# Nanobody recognition of an HSP20-like chaperone

The target was an HSP20-like chaperone from Chytridiomycota incertae sedis, possibly a single domain of the protein.

Target sequence: MLAPTVLWAQRTNEIFITIDLMDIENPTVNLTAEKLYFQGRSLGKDYEVELKFFNKIDPEASKQSITPRNAFFILIKEEKEKEYWPRLLEAKGKLHYLKTDFGRWKDEDDDDDVPNPMEGLDFSQVS

Starting nanobody, numbered sequentially along the chain: QVQLQESGGGLVQAGGSLRLSCAASGNPEIISEVGWYRQAPGKEREFVAAIYGGDGTYYADSVKGRFTISRDNAKNTVYLQMNSLKPEDTAVYYCASGDPEYWGQGTQVTVSS

Structure prediction before any mutation:
């Protein structure tokens, strides 16, 4: 099993995660308050990743969208109106597959009332 | 202490070119992931381009084909080559590293018509 490239960014109350795989087949997604597990097949190869979060999210409020381009997740932080997480994962250290989503990244002081990024996308609840 | 420093901004005519530099001091890992952003007066900061390890690059649609991001590891520097500049490219340009997170102080680019 290979690790996919994972891009992430955050807001005050949300985490954005992109699994950078095209045409995902047979996806398995397991989301708890503490982690996101993903497994799937893309372009003839099998991928797997487990992301153990720095802090808790609300899986029932969180959403996903799997398209031919990628798998995208909007994770809702359990604690609202708190400081940004210092990192995505509980474990310290760099991982070669985890990248900053500069396109969605906003500095904590710049995070104000922005348009909902889910607008115009087909989302389902993360199971 | 400044960890990222932009340079290369200035005044240029529409259709012209500028090359911005983002020089890191200290740890070479600072430039392993770098994004360029820009902010025009009264507008939100917007993403322009990013470069990752293995030289993967990403561009905002508004600059694709005109801007090129690159990296020189020996000089601990990331570049933004800006060609075919338009008045709407006028902004303060910032570079930022992703991990560790640092921001430059910005360099002004002004494109006159």

All structures and binding effects described here were computed rather than measured.

Step 1. Editing glycine 35 to aspartate in CDR1 was predicted to be severely damaging. The glycine had lain at the edge of the target's Phe102, and the variant could not be placed reliably. A charged side chain probably had neither room nor a partner beside that ring.

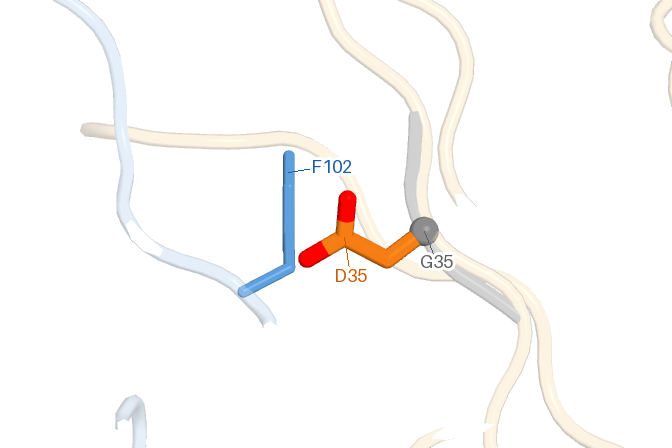
Glycine 35 to aspartate, overlaid on the earlier pose, with the old residue gray, the new one orange and target Phe102 blue. Each close-up shows one of several predicted models, with close polar atoms joined by dashes; the text counts only contacts that most of the models share.

Step 2. Tyrosine 52 to tryptophan, alanine 96 to tyrosine and glutamate 101 to valine were together strongly disfavored by the calculation. Tyr52, in CDR2, had rested against target Lys99 and Phe102 and hydrogen-bonded to the Thr100 backbone. In CDR3, Ala96 had grazed target Phe102 and Glu101 had met Trp105. No dependable pose remained. Crowding around Phe102 was plausible, but no edit could be singled out.

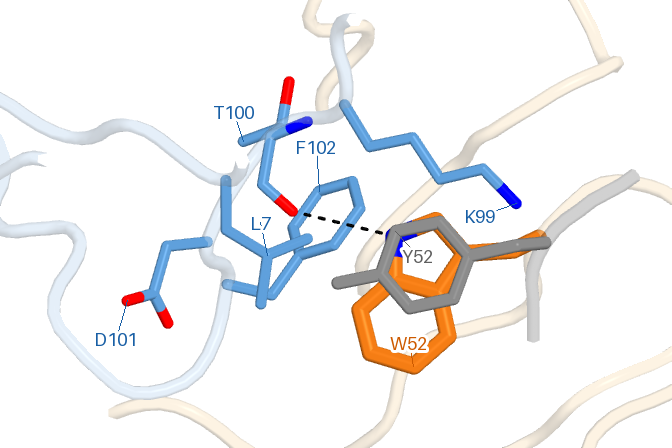
Tyrosine 52 to tryptophan, with target Lys99, Thr100 and Phe102.

Step 3. Changing glutamate 33 to histidine in CDR1 gave a poorer predicted binder. The glutamate had lain against target Lys99 and Phe102 while hydrogen-bonding to both the backbone and side chain of Thr100. The variant's placement was uncertain, suggesting that an imidazole could not reproduce the carboxylate's hold on this strand.

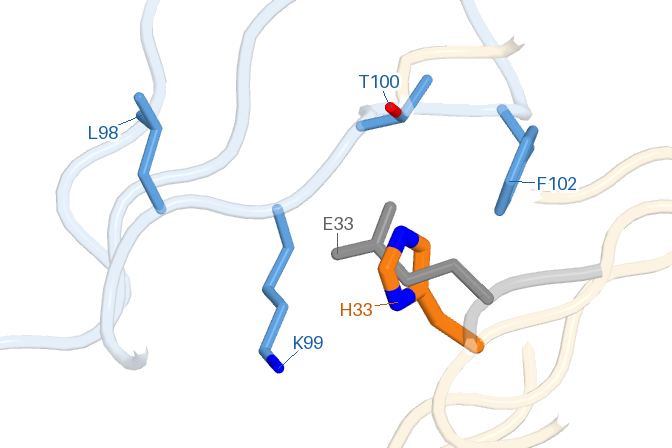
Glutamate 33 to histidine, with target Lys99, Thr100 and Phe102.

Step 4. Glutamate 101 to lysine was predicted to be beneficial and became the running best. The glutamate had touched target Trp105, but at the cost of lying near the like charge of Asp107. Lysine kept the ring contact and removed that repulsion, the likely source of the gain. The binder's Trp103 also acquired a hydrogen bond to target Asp107, and its Tyr58 reached target Leu7.

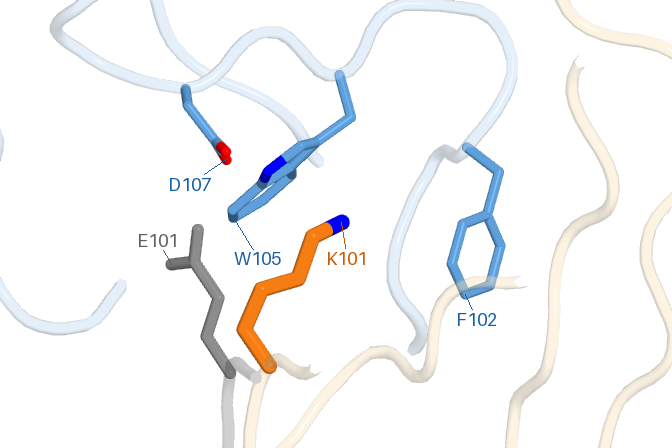
Glutamate 101 to lysine, with target Phe102, Trp105 and Asp107.

Step 5. Glycine 53 to proline in CDR2 was predicted to be neutral and was not retained. Both residues only brushed target Lys99, so the loop apparently accepted a more rigid residue at this margin. New packing between binder Trp103 and target Asp107 brought no evident benefit.

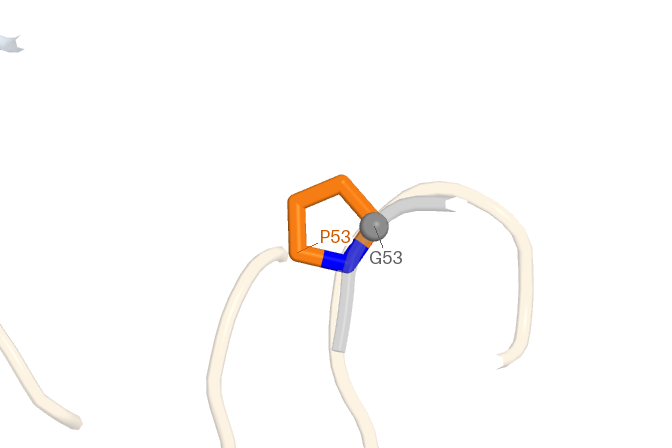
Glycine 53 to proline, with no target residue near enough to draw.

Step 6. The calculation heavily disfavored glycine 35 to tyrosine. Glycine's slight contact with target Phe102 gave way to a complex with no settled arrangement. Since an aromatic ring fared as badly as aspartate had, lack of space seemed a better explanation than charge alone.

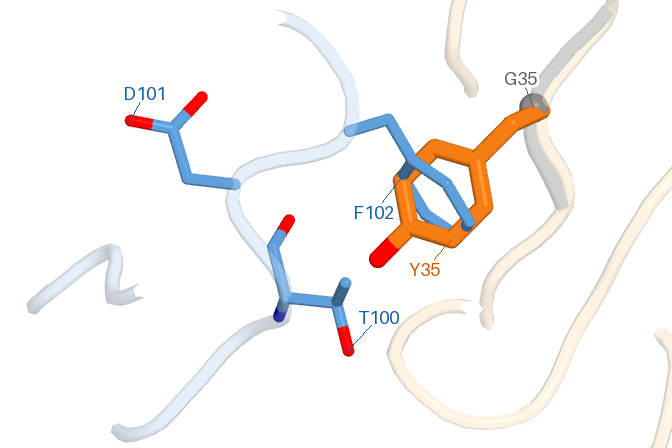
Glycine 35 to tyrosine, overlaid on the earlier pose, with target Thr100, Asp101 and Phe102.

Step 7. Proline 100 to tyrosine in CDR3 was predicted to be deleterious. Proline had scarcely reached target Lys94, whereas tyrosine settled against Phe102 and Trp105. However, binder Trp103 lost its hydrogen bond to target Asp107. That loss, or the removal of proline's restraint on the loop, may have outweighed the added aromatic contact.

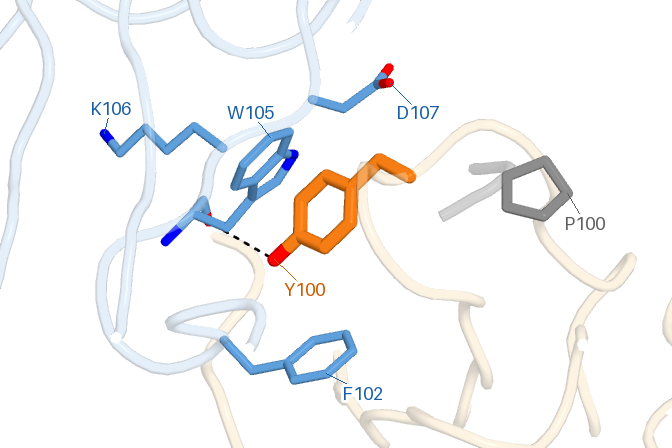
Proline 100 to tyrosine, with the old binder overlaid on the new pose beside target Phe102, Trp105 and Asp107.

Step 8. Combining glutamate 33 to methionine, tyrosine 52 to lysine and tyrosine 58 to leucine produced a much poorer predicted binder. Glu33 and Tyr52 had both gripped target Thr100 and Phe102, while Tyr58, in CDR2, had touched target Leu7 and hydrogen-bonded to Asp20. No credible pose emerged. The loss of several polar contacts at once was a possible cause, though the edits' shares were unknown.

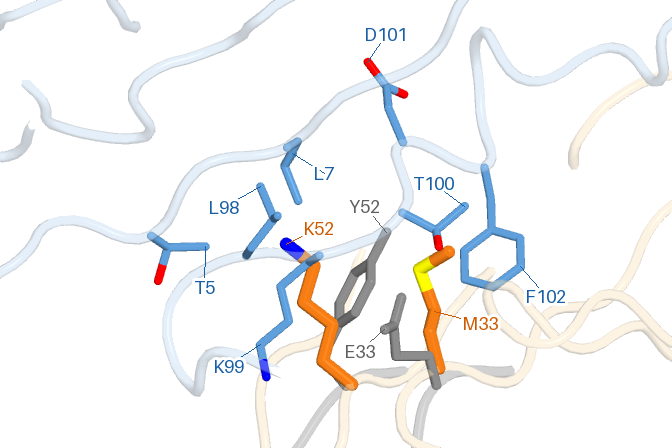
Tyrosine 52 to lysine and glutamate 33 to methionine, overlaid on the earlier pose, with target Lys99, Thr100 and Phe102.

Step 9. Tyrosine 52 to leucine was predicted to be tolerated, leaving the running best unchanged. Leucine gave up the contact with target Leu7 and the hydrogen bond to the Thr100 backbone, yet still lay against Lys99 and Phe102. Nonpolar packing therefore appeared to matter more here than the hydroxyl.

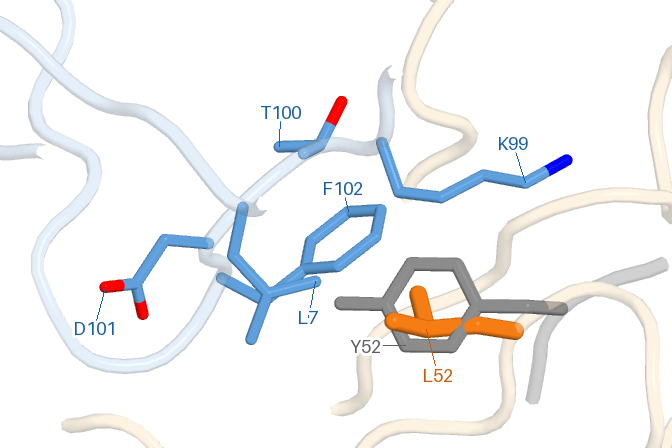
Tyrosine 52 to leucine, with target Leu7, Lys99, Thr100 and Phe102.

Step 10. Alanine 50 to glycine in CDR2 was disfavored by the calculation. The alanine methyl had pressed on target Phe102, which glycine hardly reached. Binder Glu33 also lost contact with that ring, and Tyr58 let go of target Leu7 and Asp20, although binder Trp103 gained packing on target Asp107. The methyl probably helped seat Phe102 among its neighbors.

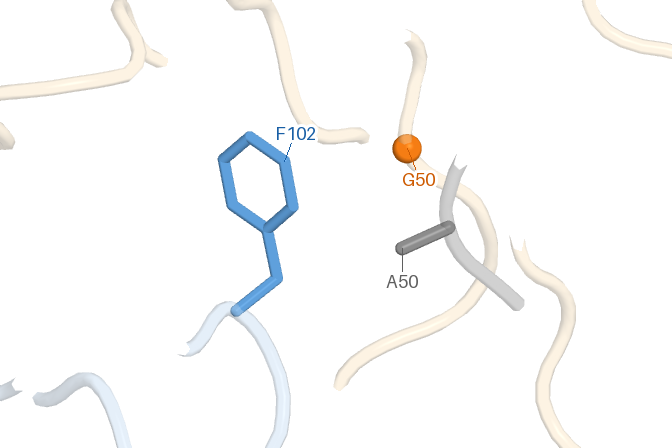
Alanine 50 to glycine, with target Phe102.

Step 11. With serine 97 to lysine in CDR3, the nanobody was a poorer predicted binder. Old and new residues alike made only glancing contact with target Phe102, so the contacts did not explain the decline.

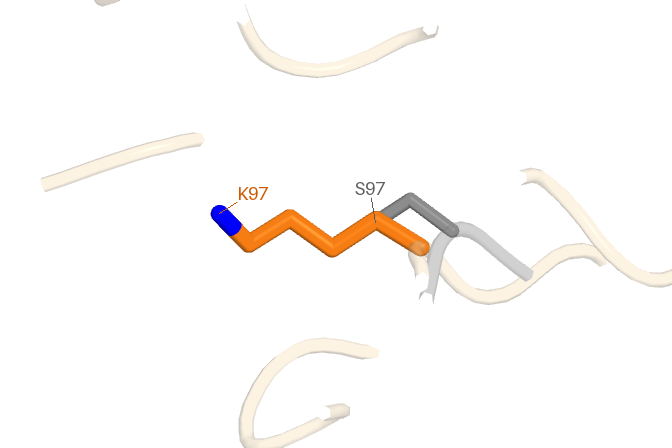
Serine 97 to lysine, with no target residue near enough to draw.

Step 12. Serine 32 to aspartate, tyrosine 58 to methionine and glycine 98 to alanine were jointly predicted to be advantageous, and all entered the running best. In CDR1, Asp32 skimmed target Lys94, where serine had by then held no steady contact. Met58 traded tyrosine's contacts with target Leu7 and Asp20 for faint ones with Leu7, Asp101 and Gly103.

In CDR3, Ala98 fitted against target Thr100, Phe102 and Trp105, whereas glycine had only grazed the first two. Binder Tyr37 and Trp103 also gained packing on target Trp105, and Trp103 on Asp107. Filling a small gap with a methyl was a plausible explanation, but that edit was not tested alone.

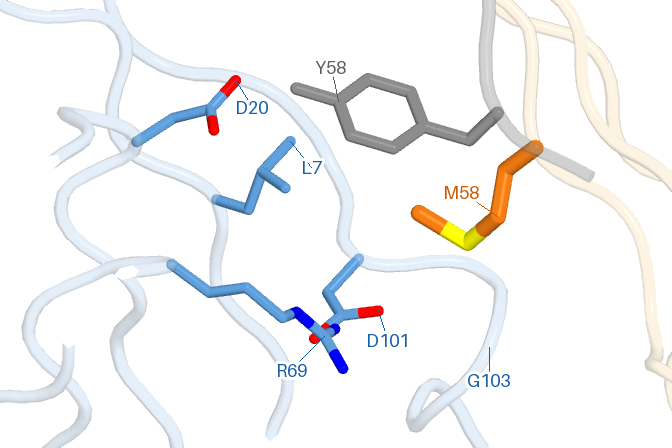
Tyrosine 58 to methionine, with target Leu7, Asp20, Asp101 and Gly103.

Step 13. Glutamate 33 to leucine, tyrosine 52 to isoleucine and methionine 58 to tyrosine were predicted to be highly deleterious as a set. The first two removed side chains hydrogen-bonded to target Thr100, the third replaced a residue in light contact with Leu7, and the pose became indeterminate. Because position 52 had accepted leucine and Tyr58 had served earlier, suspicion fell on the loss of Glu33, without proof.

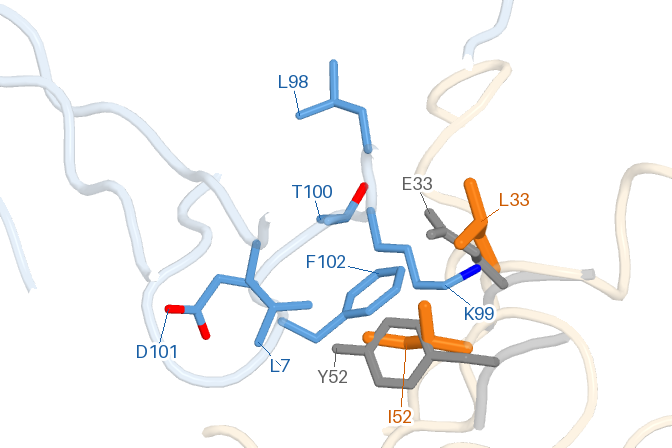
Tyrosine 52 to isoleucine and glutamate 33 to leucine, overlaid on the earlier pose, with target Lys99, Thr100 and Phe102.

Step 14. Tyrosine 52 to arginine was predicted to be damaging. Arginine formed a salt bridge with target Asp20 and lay along Leu7 and Lys99, but abandoned tyrosine's contacts with Thr100 and Phe102. The neutral leucine variant had kept Phe102, which suggested that covering this ring was worth more than a new ion pair.

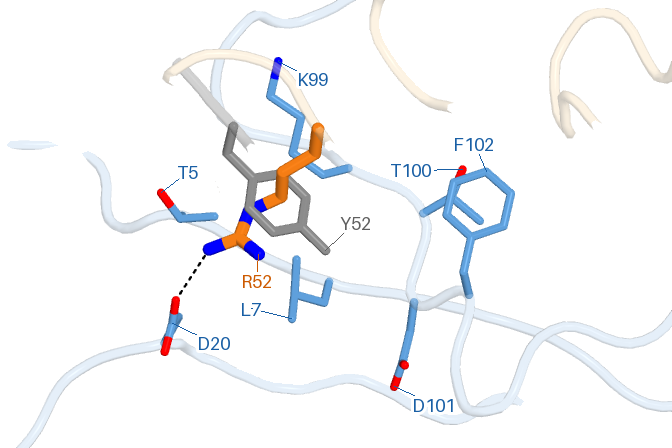
Tyrosine 52 to arginine, with target Leu7, Asp20, Lys99 and Phe102.

Step 15. Glutamate 33 to lysine, valine 34 to methionine and alanine 96 to leucine yielded a far poorer predicted binder. Glu33 had bonded to target Thr100, while Val34 and Ala96 had bordered Phe102, the latter also Trp105. The variant had no trustworthy pose. Reversed charge near target Lys99 or extra bulk near the rings could each have contributed.

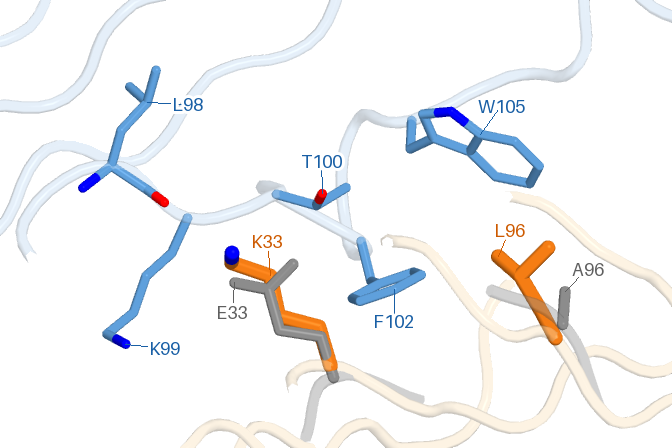
Glutamate 33 to lysine and alanine 96 to leucine, overlaid on the earlier pose, with target Lys99, Thr100, Phe102 and Trp105.

Step 16. Isoleucine 30 to valine in CDR1 was predicted to be neutral and was set aside. Neither residue engaged the target consistently. Binder Glu44 came near the like charge of target Asp112, with no apparent cost.

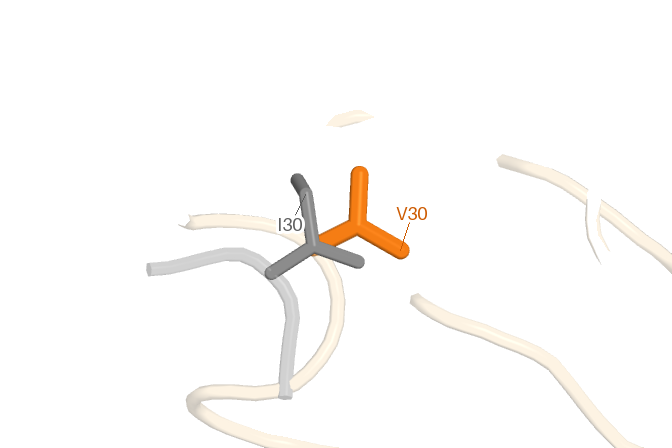
Isoleucine 30 to valine, with no target residue near enough to draw.

Step 17. The calculation neither favored nor disfavored aspartate 32 to isoleucine, and aspartate stayed. Isoleucine lost the faint contact with target Lys94, implying that this contact had added little and was unlikely to explain the gain in step 12.

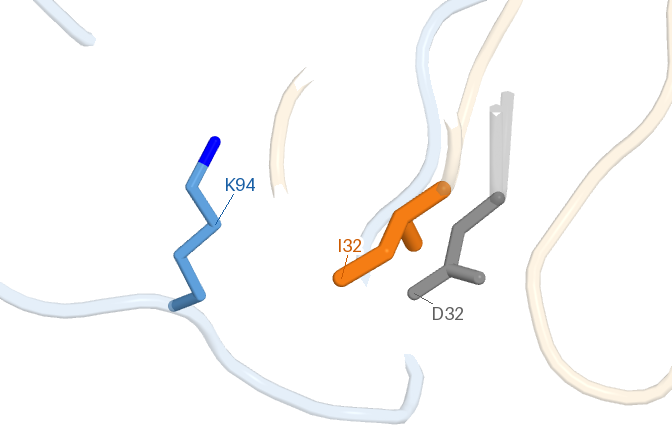
Aspartate 32 to isoleucine, with target Lys94.

Step 18. Glycine 35 to tyrosine, glycine 53 to methionine and alanine 98 to tyrosine were together predicted to be very damaging. Unlike the glycines, Tyr35 packed against target Phe102 and Trp105, and Met53 against Lys94 and His96, with a backbone hydrogen bond to Lys99. Tyr98 kept only Trp105 of alanine's partners.

These contacts belonged to a shifted pose, in which binder Tyr37 lost its hold on target Phe102 and Glu33 left target Lys99. New links from binder Arg45 to target Asp107 and from Met58 to target Phe102 did not compensate. The added bulk probably prevented the original fit, consistent with step 6.

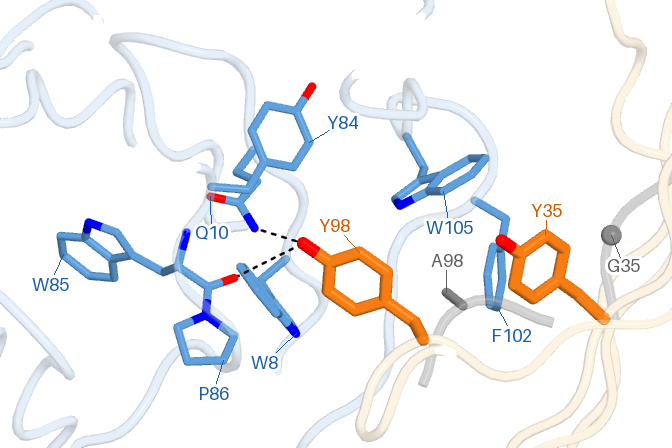
Alanine 98 to tyrosine and glycine 35 to tyrosine, with target Trp8, Phe102 and Trp105.

Step 19. Proline 28 to threonine, glycine 53 to proline and serine 97 to threonine were favored by the calculation and carried forward together. Position 28, in CDR1, still had no steady partner, and positions 53 and 97 remained at the fringes of target Lys99 and Trp105, respectively. Binder Glu33 gained packing against target Thr100. The contacts explained little, and Pro53 alone had been neutral earlier, so any effect through loop shape remained conjecture.

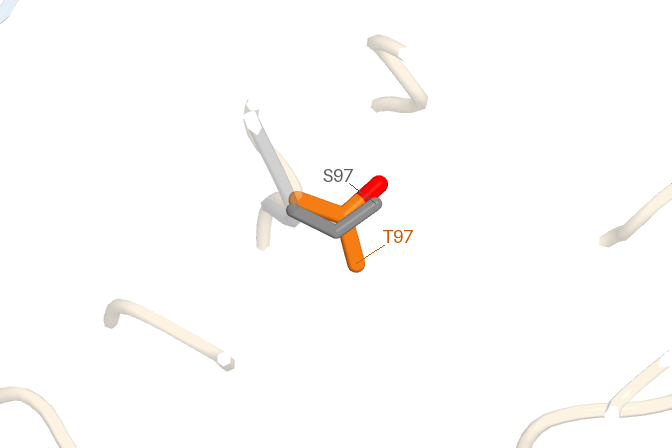
Serine 97 to threonine, with no target residue near enough to draw.

The design from step 19 was the best overall, a far better predicted binder than the start, with a confidently modelled interface. It carried Thr28, Asp32, Pro53, Met58, Thr97, Ala98 and Lys101.

Final nanobody: QVQLQESGGGLVQAGGSLRLSCAASGNTEIIDEVGWYRQAPGKEREFVAAIYPGDGTMYADSVKGRFTISRDNAKNTVYLQMNSLKPEDTAVYYCATADPKYWGQGTQVTVSS

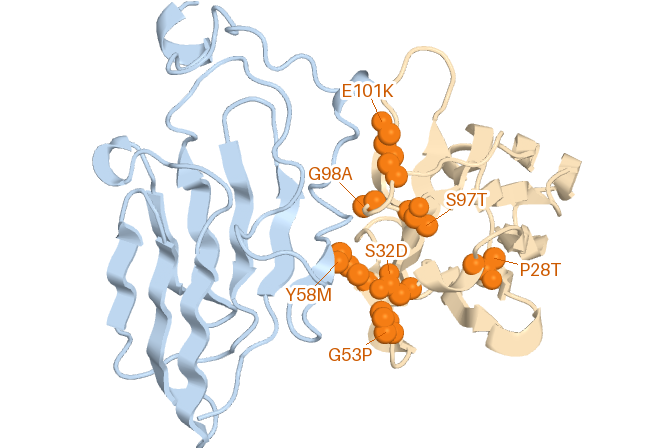
The final complex, with the target pale blue, the binder pale orange and side chains that differ from the start as orange spheres.

The predictions favored a close enclosure of the target's loop residues Phe102 and Trp105. Binder Tyr37, Phe47, Ala50, Tyr52 and Ala98 surrounded Phe102, while Tyr37, Ala98, Lys101 and Trp103 met Trp105. Position 35 did best as glycine, position 50 preferred a methyl to none, and position 52 accepted tyrosine or leucine, both of which covered Phe102.

Among polar contacts, the predictions favored Glu33 bonded to target Thr100, and lysine over glutamate at binder position 101, where it finally formed salt bridges with target Asp107 and Asp109. The framework, never edited, added hydrogen bonds from Tyr37 to the target's Phe102 backbone and from Trp103 to Asp107, plus a salt bridge from Arg45 to Asp110. Binder Asp32 and the Asp99 backbone held target Lys94, although Asp32 had earlier appeared dispensable.

The changes to avoid, according to the predictions, were replacing Glu33, enlarging Gly35, introducing Lys97 or Tyr100, and trading contact with target Phe102 for a peripheral salt bridge. Larger residues at binder positions 96 and 98 were also suspect, though they were tried only in combinations.